The binder covers an exposed strand of a Bacteroidota phosphohistidine phosphatase, along with neighboring helices and loops. It is a 92-residue minibinder that pairs its third strand with the target's and lays its first helix alongside. The structures here are computed, so read every binding effect as a prediction.

Target: MPNLFIMRHGEAANHYEDFNRPLTIKGSIDVGRIGEELLQFDLNKTLIISSTSVRTRETTSILLEKLQAYEITVFFEDKGYLATAEVWFKYLEGINVKEFNTCIIVGHNPGISQLVKNITGETIYMTPATCVKVNLLINEWNEIFAGVGNVNQVCTP

Starting binder: MSAEDRLVDDLYALVRRYLTSDDLDALAAEAREKAEAAGFDPDSVRLYSPGGFSQIAPLSSDPGTRRFIFRMRRGKETLVLLFELDLGPDRN

Modelled complex:
């Protein structure tokens, strides 16, 4: 059964271009703590899907550093920037479960909070760096649609 | 700045520069230098673009995008980084 983690990027600093807003020092520390918490799970054959903005690239890089012991593949997708839940569903349903049994989404509100709500029916307030572990009641990623999961754990920094 | 953060940023900047280029040999050569600086084996670096590496995930690409896939090794660790970038000029 596939495992899904939906994560909001860490706290970001101001910048005159939103795409280029970097993480704050606190944001980086928080993401590091989340990366350490993720070590309690078996993350082999994990795909990370991230947007290409500075804050999501930095969030993903910190995760990669913390999770070096695992086999991880990363997709950086321009279409993930400020993406709606529908965009994320499209990426998720395209994953081959034999290649990746676990996926971590690194994205932006409100789209990722809406994605959690669409999949689980629960509204989770996702502060920066919040990571929601979702149990999916499916065997293949292409079976993913609204209402096929439940919230297993909410990891906050 | 971690080695992973530098590598991700360097590869992102590289694929932006090569977004509309057919000179993948030059891109691969620069990517090998960045990978080596981050501690990866430069001889292990493989670049696939376009349409090259379907075994990672059968994700359909969106129209008006281009994919660059880097596979590289550091000891027993294998890192795969895919960038799927819009071909349009709008970056904000």
């Amino acid at each position: 059964m596939p495992n899904l983690f939906i994560m909001r990027h860490g706290e970001a600093a101001n910048h005159y271009e939103d795409f280029n807003r970097p993480l704050t020092i606190k944001g980086s520390i928080d993401v590091g703590r989340i990366g350490e918490e993720l070590l309690q799970f078996d993350l082999n054959k994990t795909l990370i899907i991230s947007s290409t903005s500075v804050r999501t690239r930095e969030t993903t890089s910190i995760l990669l550093e913390k999770l070096q012991a695992y086999e991880i593949t990363v997709f950086f997708e321009d279409k993930g920037y400020l993406a709606t839940a529908e965009v994320w569903f499209k990426y998720l349903e395209g994953i081959n479960v034999k290649e990746f049994n676990t996926c971590i989404i690194v994205g932006h509100n409100p789209g990722i909070s809406q994605l959690v709500k669409n999949i689980t029916g629960e509204t989770i307030y996702m502060t920066p760096a919040t990571c929601v572990k979702v149990n999916l009641l499916i065997n293949e990623w292409n079976e993913i649609f609204a209402g096929v999961g439940n919230v297993n754990q909410v990891c906050t920094p | 700045m971690s080695a992973e953060d530098r590598l991700v940023d360097d590869l992102y900047a590289l694929v932006r520069r090569y977004l509309t280029s057919d000179d993948l040999d030059a891109l691969a050569a620069e990517a090998r230098e960045k990978a080596e600086a981050a501690g990866f084996d430069p001889d292990s670096v493989r670049l696939y673009s376009p349409g090259g590496f379907s075994q990672i995930a059968p994700l359909s690409s969106d129209p008006g995008t281009r994919r660059f896939i880097f596979r590289m090794r550091r000891g027993k660790e294998t890192l795969v980084l895919l960038f799927e970038l819009d071909l349009g000029p709008d970056r904000n």

## Design 1: p.Tyr12Asp + p.Leu59Tyr

Binder Tyr12 rests against target Phe19, Thr52 and Arg57, and binder Leu59 against target Phe75, Tyr91 and Gly94. Carrying both substitutions, the binder is predicted to bind far worse than the start. No reliable pose emerges. Losing an aromatic ring or crowding the loop could each be responsible.

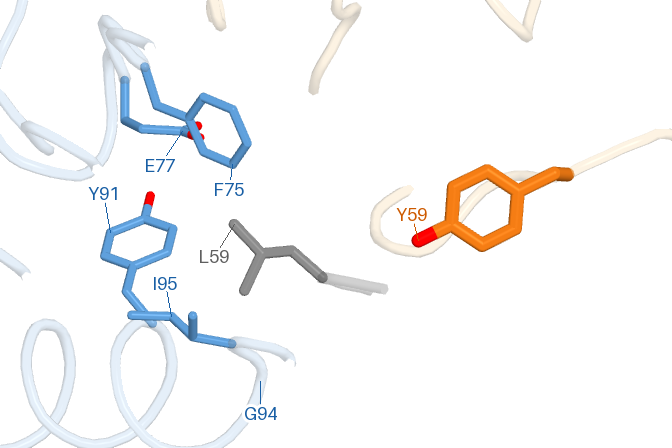
p.Leu59Tyr overlaid on the earlier pose near target Phe75 and Tyr91, with the old side chain gray, the new orange and target residues blue. The close-ups each come from a single predicted structure, whose polar contacts are dashed; a bond that most other predictions lack is treated as absent in the text.

## Design 2: p.Asp5Val

Binder Asp5 touches target Ser61 and lies near the like-charged Glu58. When it comes to p.Asp5Val, predicted binding gets better, making this the best design so far. Valine keeps the Ser61 contact and probably helps by removing repulsion, although binder Asp9 now sits near that glutamate.

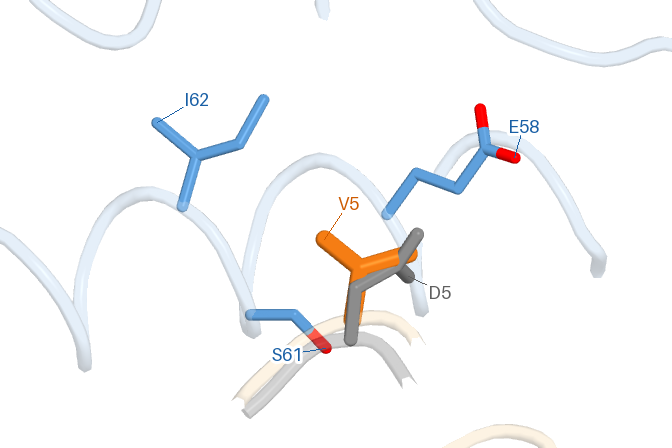
p.Asp5Val beside target Glu58, Ser61 and Ile62.

## Design 3: p.Asp9Gly + p.Arg74Lys

Binder Asp9 forms a salt bridge with target Arg57, and binder Arg74 grazes target Gln68. Predicted affinity is maintained, and neither substitution is kept. Gly9 hardly reaches the target, and Lys74 makes no lasting contact. Losing the bridge may be offset by losing the repulsion from target Glu58.

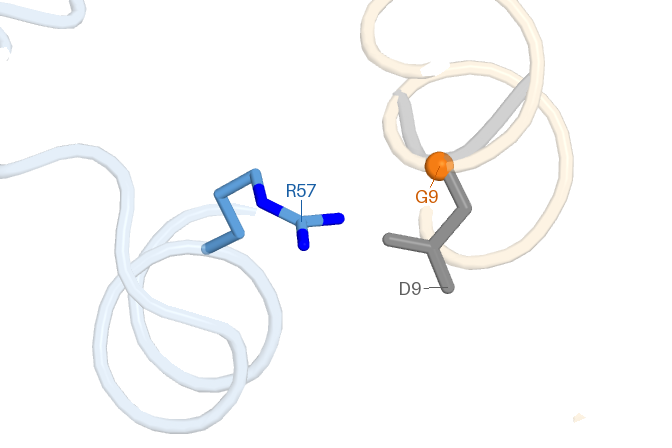
p.Asp9Gly beside target Arg57.

## Design 4: p.Arg16Ala + p.Leu59Ala + p.Leu85Gly

Binder Arg16 and Leu85 meet target Asp78, through a salt bridge and packing respectively, while binder Leu59 touches target Phe75 and Tyr91. This variant's computed affinity is far lower than that of the best design so far. No convincing pose forms. Trimming these side chains removes packing, and glycine may weaken the strand, but the effects cannot be separated.

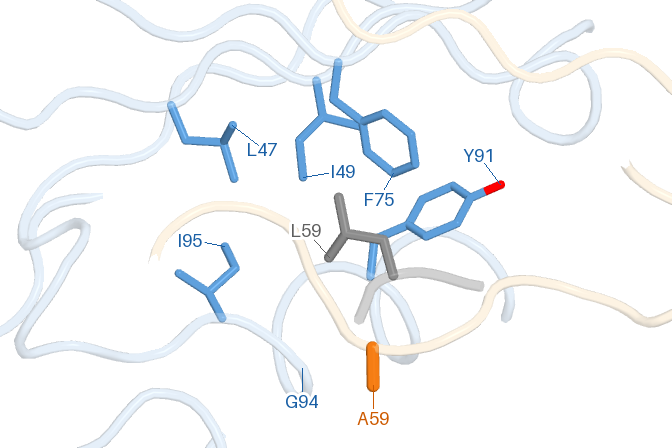
p.Leu59Ala overlaid on the earlier pose near target Phe75 and Tyr91.

## Design 5: p.Leu59Met + p.Leu82Tyr

Binder Leu59 and Leu82 both touch target Phe75, and Leu82 makes backbone hydrogen bonds to target Val74 and Phe76. With these substitutions, the binder is expected to bind about as tightly, so neither stays. Met59 only skims the target. Tyr82 preserves the pairing and also reaches target Thr73, suggesting room for a ring.

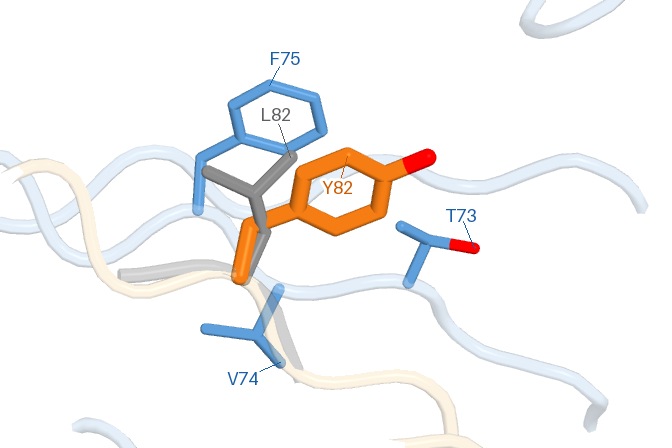
p.Leu82Tyr beside target Thr73, Val74 and Phe75.

## Design 6: p.Leu85Ala + p.Arg91Lys

Binder Leu85 leans on target Asp78, and binder Arg91 on target Phe19 and Tyr81. Put simply, this pair weakens predicted binding, and it is dropped. Ala85 scarcely reaches the aspartate and Lys91 has no stable contact, so either loss could matter.

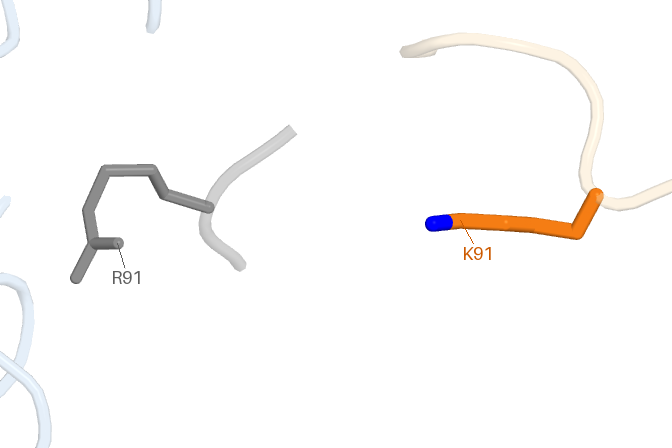
p.Arg91Lys, with the old binder overlaid on the new pose and no target residue close enough to draw.

## Design 7: p.Arg91Tyr

Now binder Arg91, which touches target Phe19 and Tyr81, changes alone. Carrying p.Arg91Tyr, the binder is predicted to bind like the best design so far, which stands. Tyr91 has no regular partner on the target. The arginine's contacts therefore look dispensable, pointing toward p.Leu85Ala as the previous design's problem.

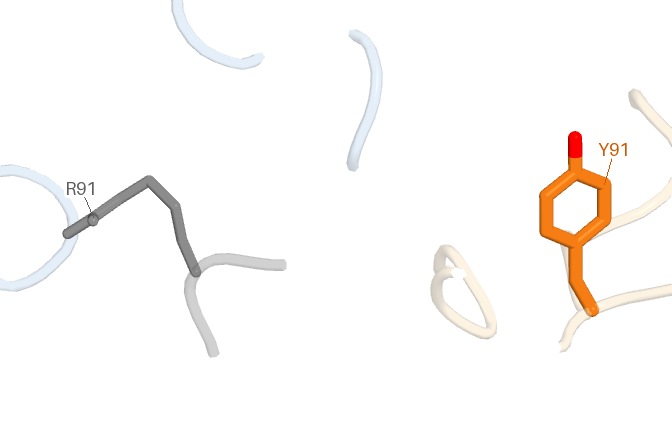
p.Arg91Tyr, with the old binder overlaid on the new pose and no target residue in range.

## Design 8: p.Tyr12Trp + p.Ser60Thr

Binder Tyr12 sits against target Phe19, Thr52 and Arg57, while binder Ser60 has no consistent contact. Here, modelled binding stays about where it was, and the pair is not retained. Trp12 keeps the same partners, so either ring seems to fit, and Thr60 gains none. Binder Arg16 loses its bridge to target Asp78 without evident net cost.

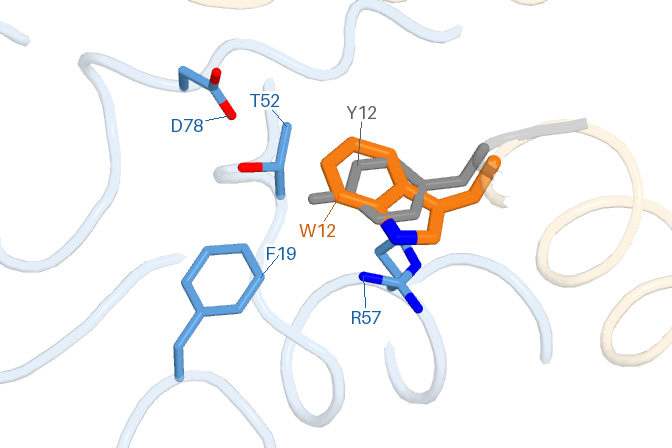
p.Tyr12Trp among target Phe19, Thr52, Arg57 and Asp78.

## Design 9: p.Gln55Pro + p.Glu77Lys

Binder Gln55 brushes target Glu99, and binder Glu77 brushes target Gln68. Predicted affinity improves, and both substitutions carry forward. Pro55 makes no stable contact, but Lys77 settles against target Ala69, and binder Thr78 gains a backbone hydrogen bond to target Glu71. Lysine may suit that acidic neighbor, or proline may stiffen the loop.

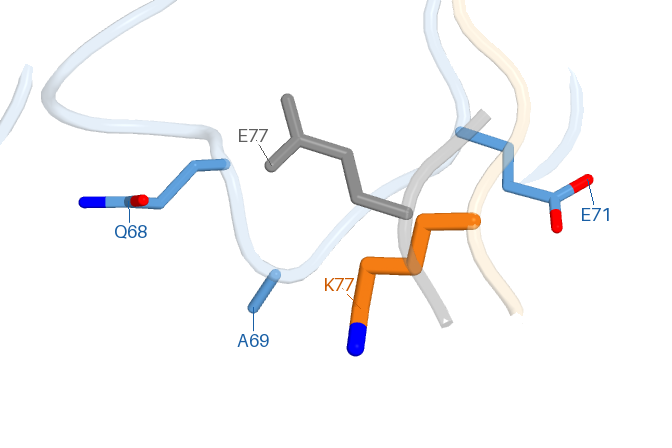
p.Glu77Lys beside target Gln68, Ala69 and Glu71.

## Design 10: p.Arg16Pro + p.Leu82Glu

Binder Arg16 bridges to target Asp78, and binder Leu82 pairs with the target strand beside Phe75. This variant has far lower predicted affinity and is discarded. The pose shifts, Pro16 loses contact, and Glu82 approaches target Glu77 while losing its backbone bonding to target Val74. Helix disruption by proline and charge repulsion are both plausible.

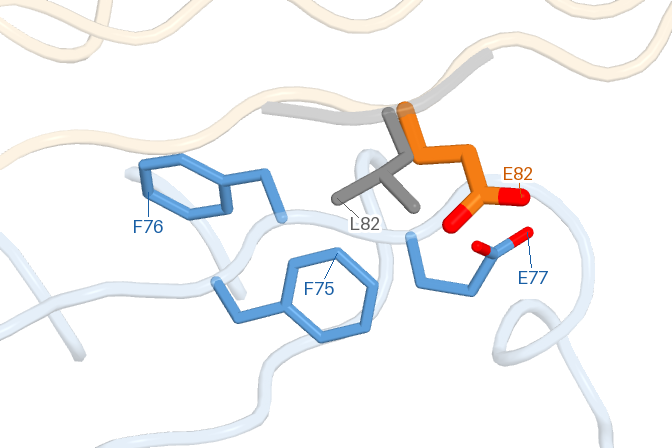
p.Leu82Glu near target Phe75, Phe76 and Glu77, with the old binder overlaid on the new pose.

## Design 11: p.Arg91Phe

In the best design so far, binder Arg91 no longer holds a steady contact. With p.Arg91Phe, the binder is expected to bind about as tightly, and arginine stays. Phenylalanine finds no partner either, consistent with a tolerant position.

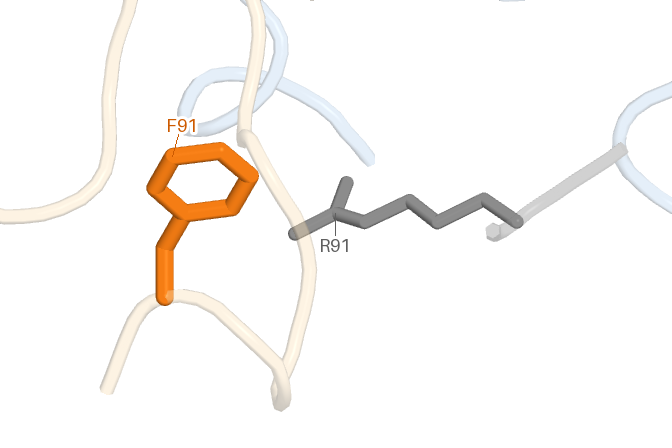
p.Arg91Phe, with the old binder overlaid on the new pose and no target residue nearby.

## Design 12: p.Arg74Glu

Binder Arg74 only grazes target Gln68. Put simply, p.Arg74Glu makes the binder stick far less tightly in the prediction, so it is rejected. Glu74 makes no lasting contact, and the pose shifts, taking the first helix off target Glu65. So light an original contact cannot explain this. Since lysine was tolerated in Design 3, charge reversal near an acidic surface is a reasonable suspect.

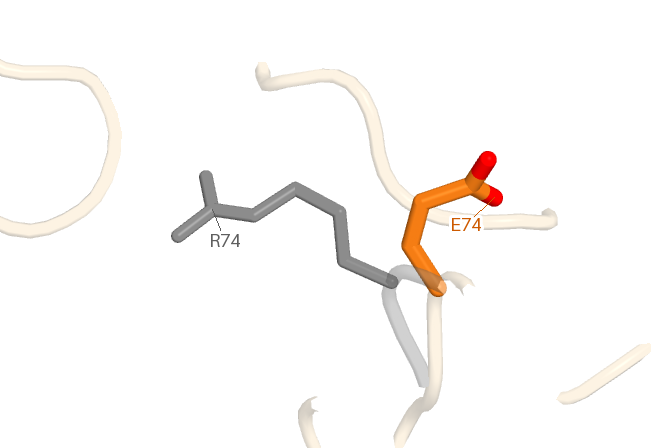
p.Arg74Glu, with the old binder overlaid on the new pose and no target residue within reach.

## Design 13: p.Arg67Ile + p.Glu84Gln

Binder Arg67 skims target Phe75. Binder Glu84 makes backbone bonds to target Phe76 and Asp78 and presses against Phe75 and the like-charged Glu77. Carrying both substitutions, the binder is predicted to bind better, becoming the best design so far. Ile67 has no steady contact, while Gln84 keeps the packing and pairing without the charge. Reduced repulsion is a likely reason, though neither change is tested alone.

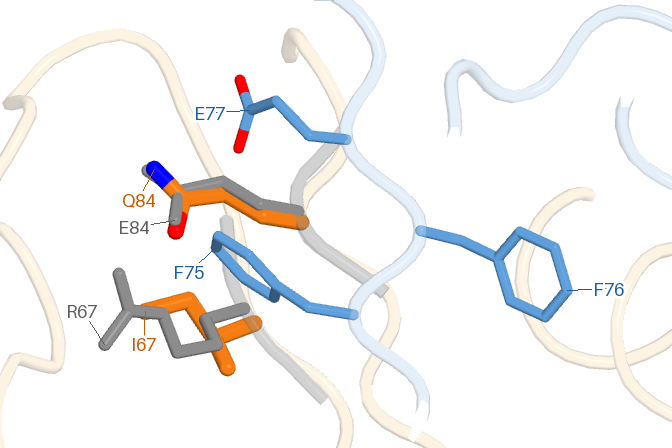
p.Glu84Gln and p.Arg67Ile with target Phe75, Phe76 and Glu77.

## Design 14: p.Ala57Asp + p.Lys76Arg

Binder Ala57 has no regular contact, and binder Lys76 lightly touches target Glu71. As for this pair, predicted binding is essentially unchanged, and neither is kept. Asp57 just reaches target Gly94 and Arg76 still grazes target Glu71, so both seem peripheral.

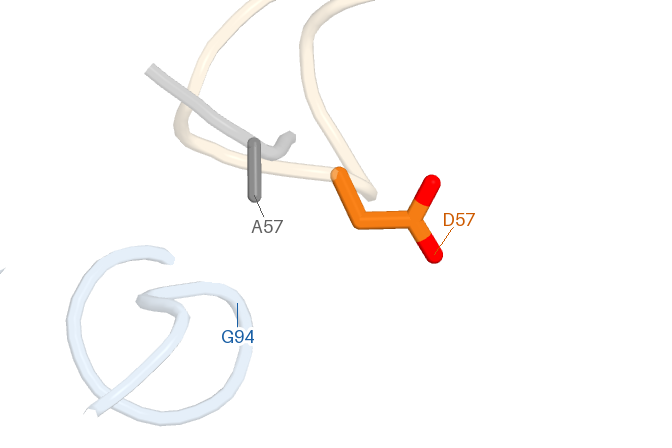
p.Ala57Asp near target Gly94, with the old binder overlaid on the new pose.

## Design 15: p.Pro55Tyr + p.Gln84Lys

Binder Pro55 brushes target Glu99 and Phe100, and binder Gln84 lies against target Phe75 and Glu77. Computed affinity holds about level, so the pair is set aside. Tyr55 packs against the proline's neighbors and makes a backbone bond to target Asn96, while Lys84 bridges to target Glu77. Binder Thr78 loses its bond to target Glu71, perhaps cancelling those gains.

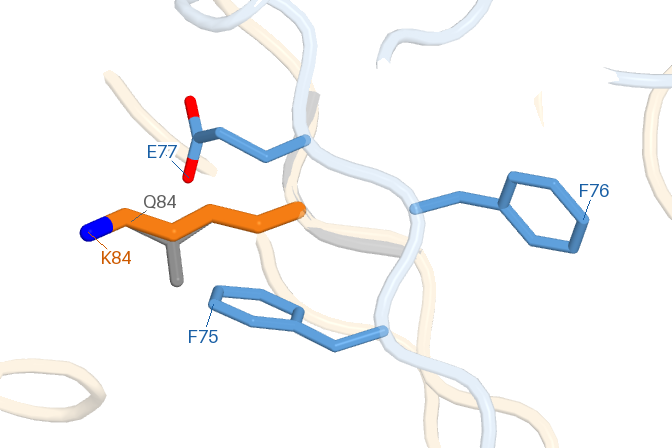
p.Gln84Lys beside target Phe75, Phe76 and Glu77.

## Design 16: p.Glu4Met + p.Leu59Gln + p.Val80Lys

Binder Glu4 touches target Leu64 and Glu65, and binder Leu59 by now has no stable contact. Binder Val80 touches target Thr73 and makes backbone bonds to Ile72 and Val74. This variant's predicted affinity is higher, and all three substitutions stay. Met4 additionally reaches target Ser61, Gln59 meets target Lys90 and Glu93, and Lys80 keeps the valine's contacts except Ile72. Better packing and a less acidic binder may both contribute.

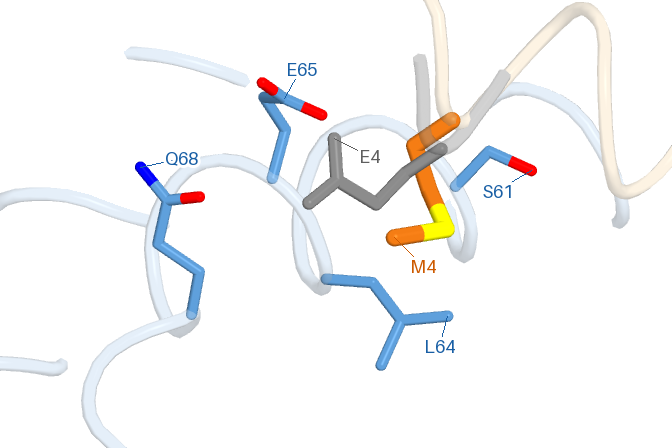
p.Glu4Met among target Ser61, Leu64, Glu65 and Gln68.

## What the predictions favor

Design 16 is the overall best, predicted to bind far better than the start, with a confidently modelled interface. It carries p.Glu4Met + p.Asp5Val + p.Gln55Pro + p.Leu59Gln + p.Arg67Ile + p.Glu77Lys + p.Val80Lys + p.Glu84Gln.

Final binder: MSAMVRLVDDLYALVRRYLTSDDLDALAAEAREKAEAAGFDPDSVRLYSPGGFSPIAPQSSDPGTRIFIFRMRRGKKTLKLLFQLDLGPDRN

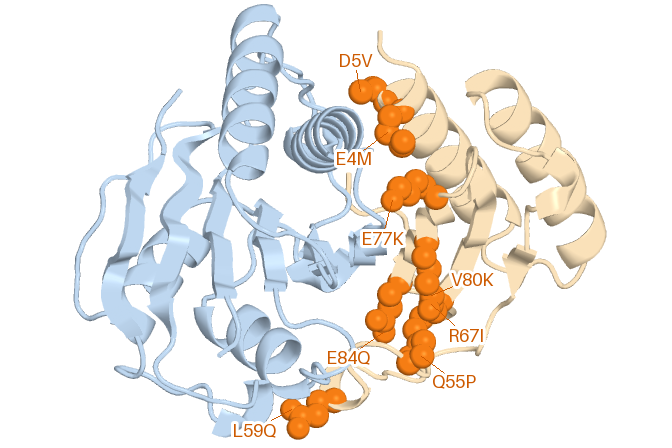
The final complex, with the target pale blue, the binder pale orange and substituted side chains as orange spheres.

The predictions favor backbone pairing of binder positions 80, 82 and 84 with target Val74, Phe76 and Asp78. Leucine or tyrosine suits binder position 82, glutamine or lysine suits 84, and leucine looks worth keeping at 85. On the binder's helix, they favor nonpolar residues at 4, 5 and 8, facing target Ser61 and its neighbors, and an aromatic at 12 against target Phe19, Thr52 and Arg57. Positive charge fits binder positions 74 and 77, while 91 seems flexible.

Above all, the models suggest avoiding acids that face target Glu58, Glu65, Glu71 and Glu77, and being wary of helix prolines or stripped-down interface side chains. Much of this rests on combined substitutions, and extra contacts alone do not guarantee better predicted binding.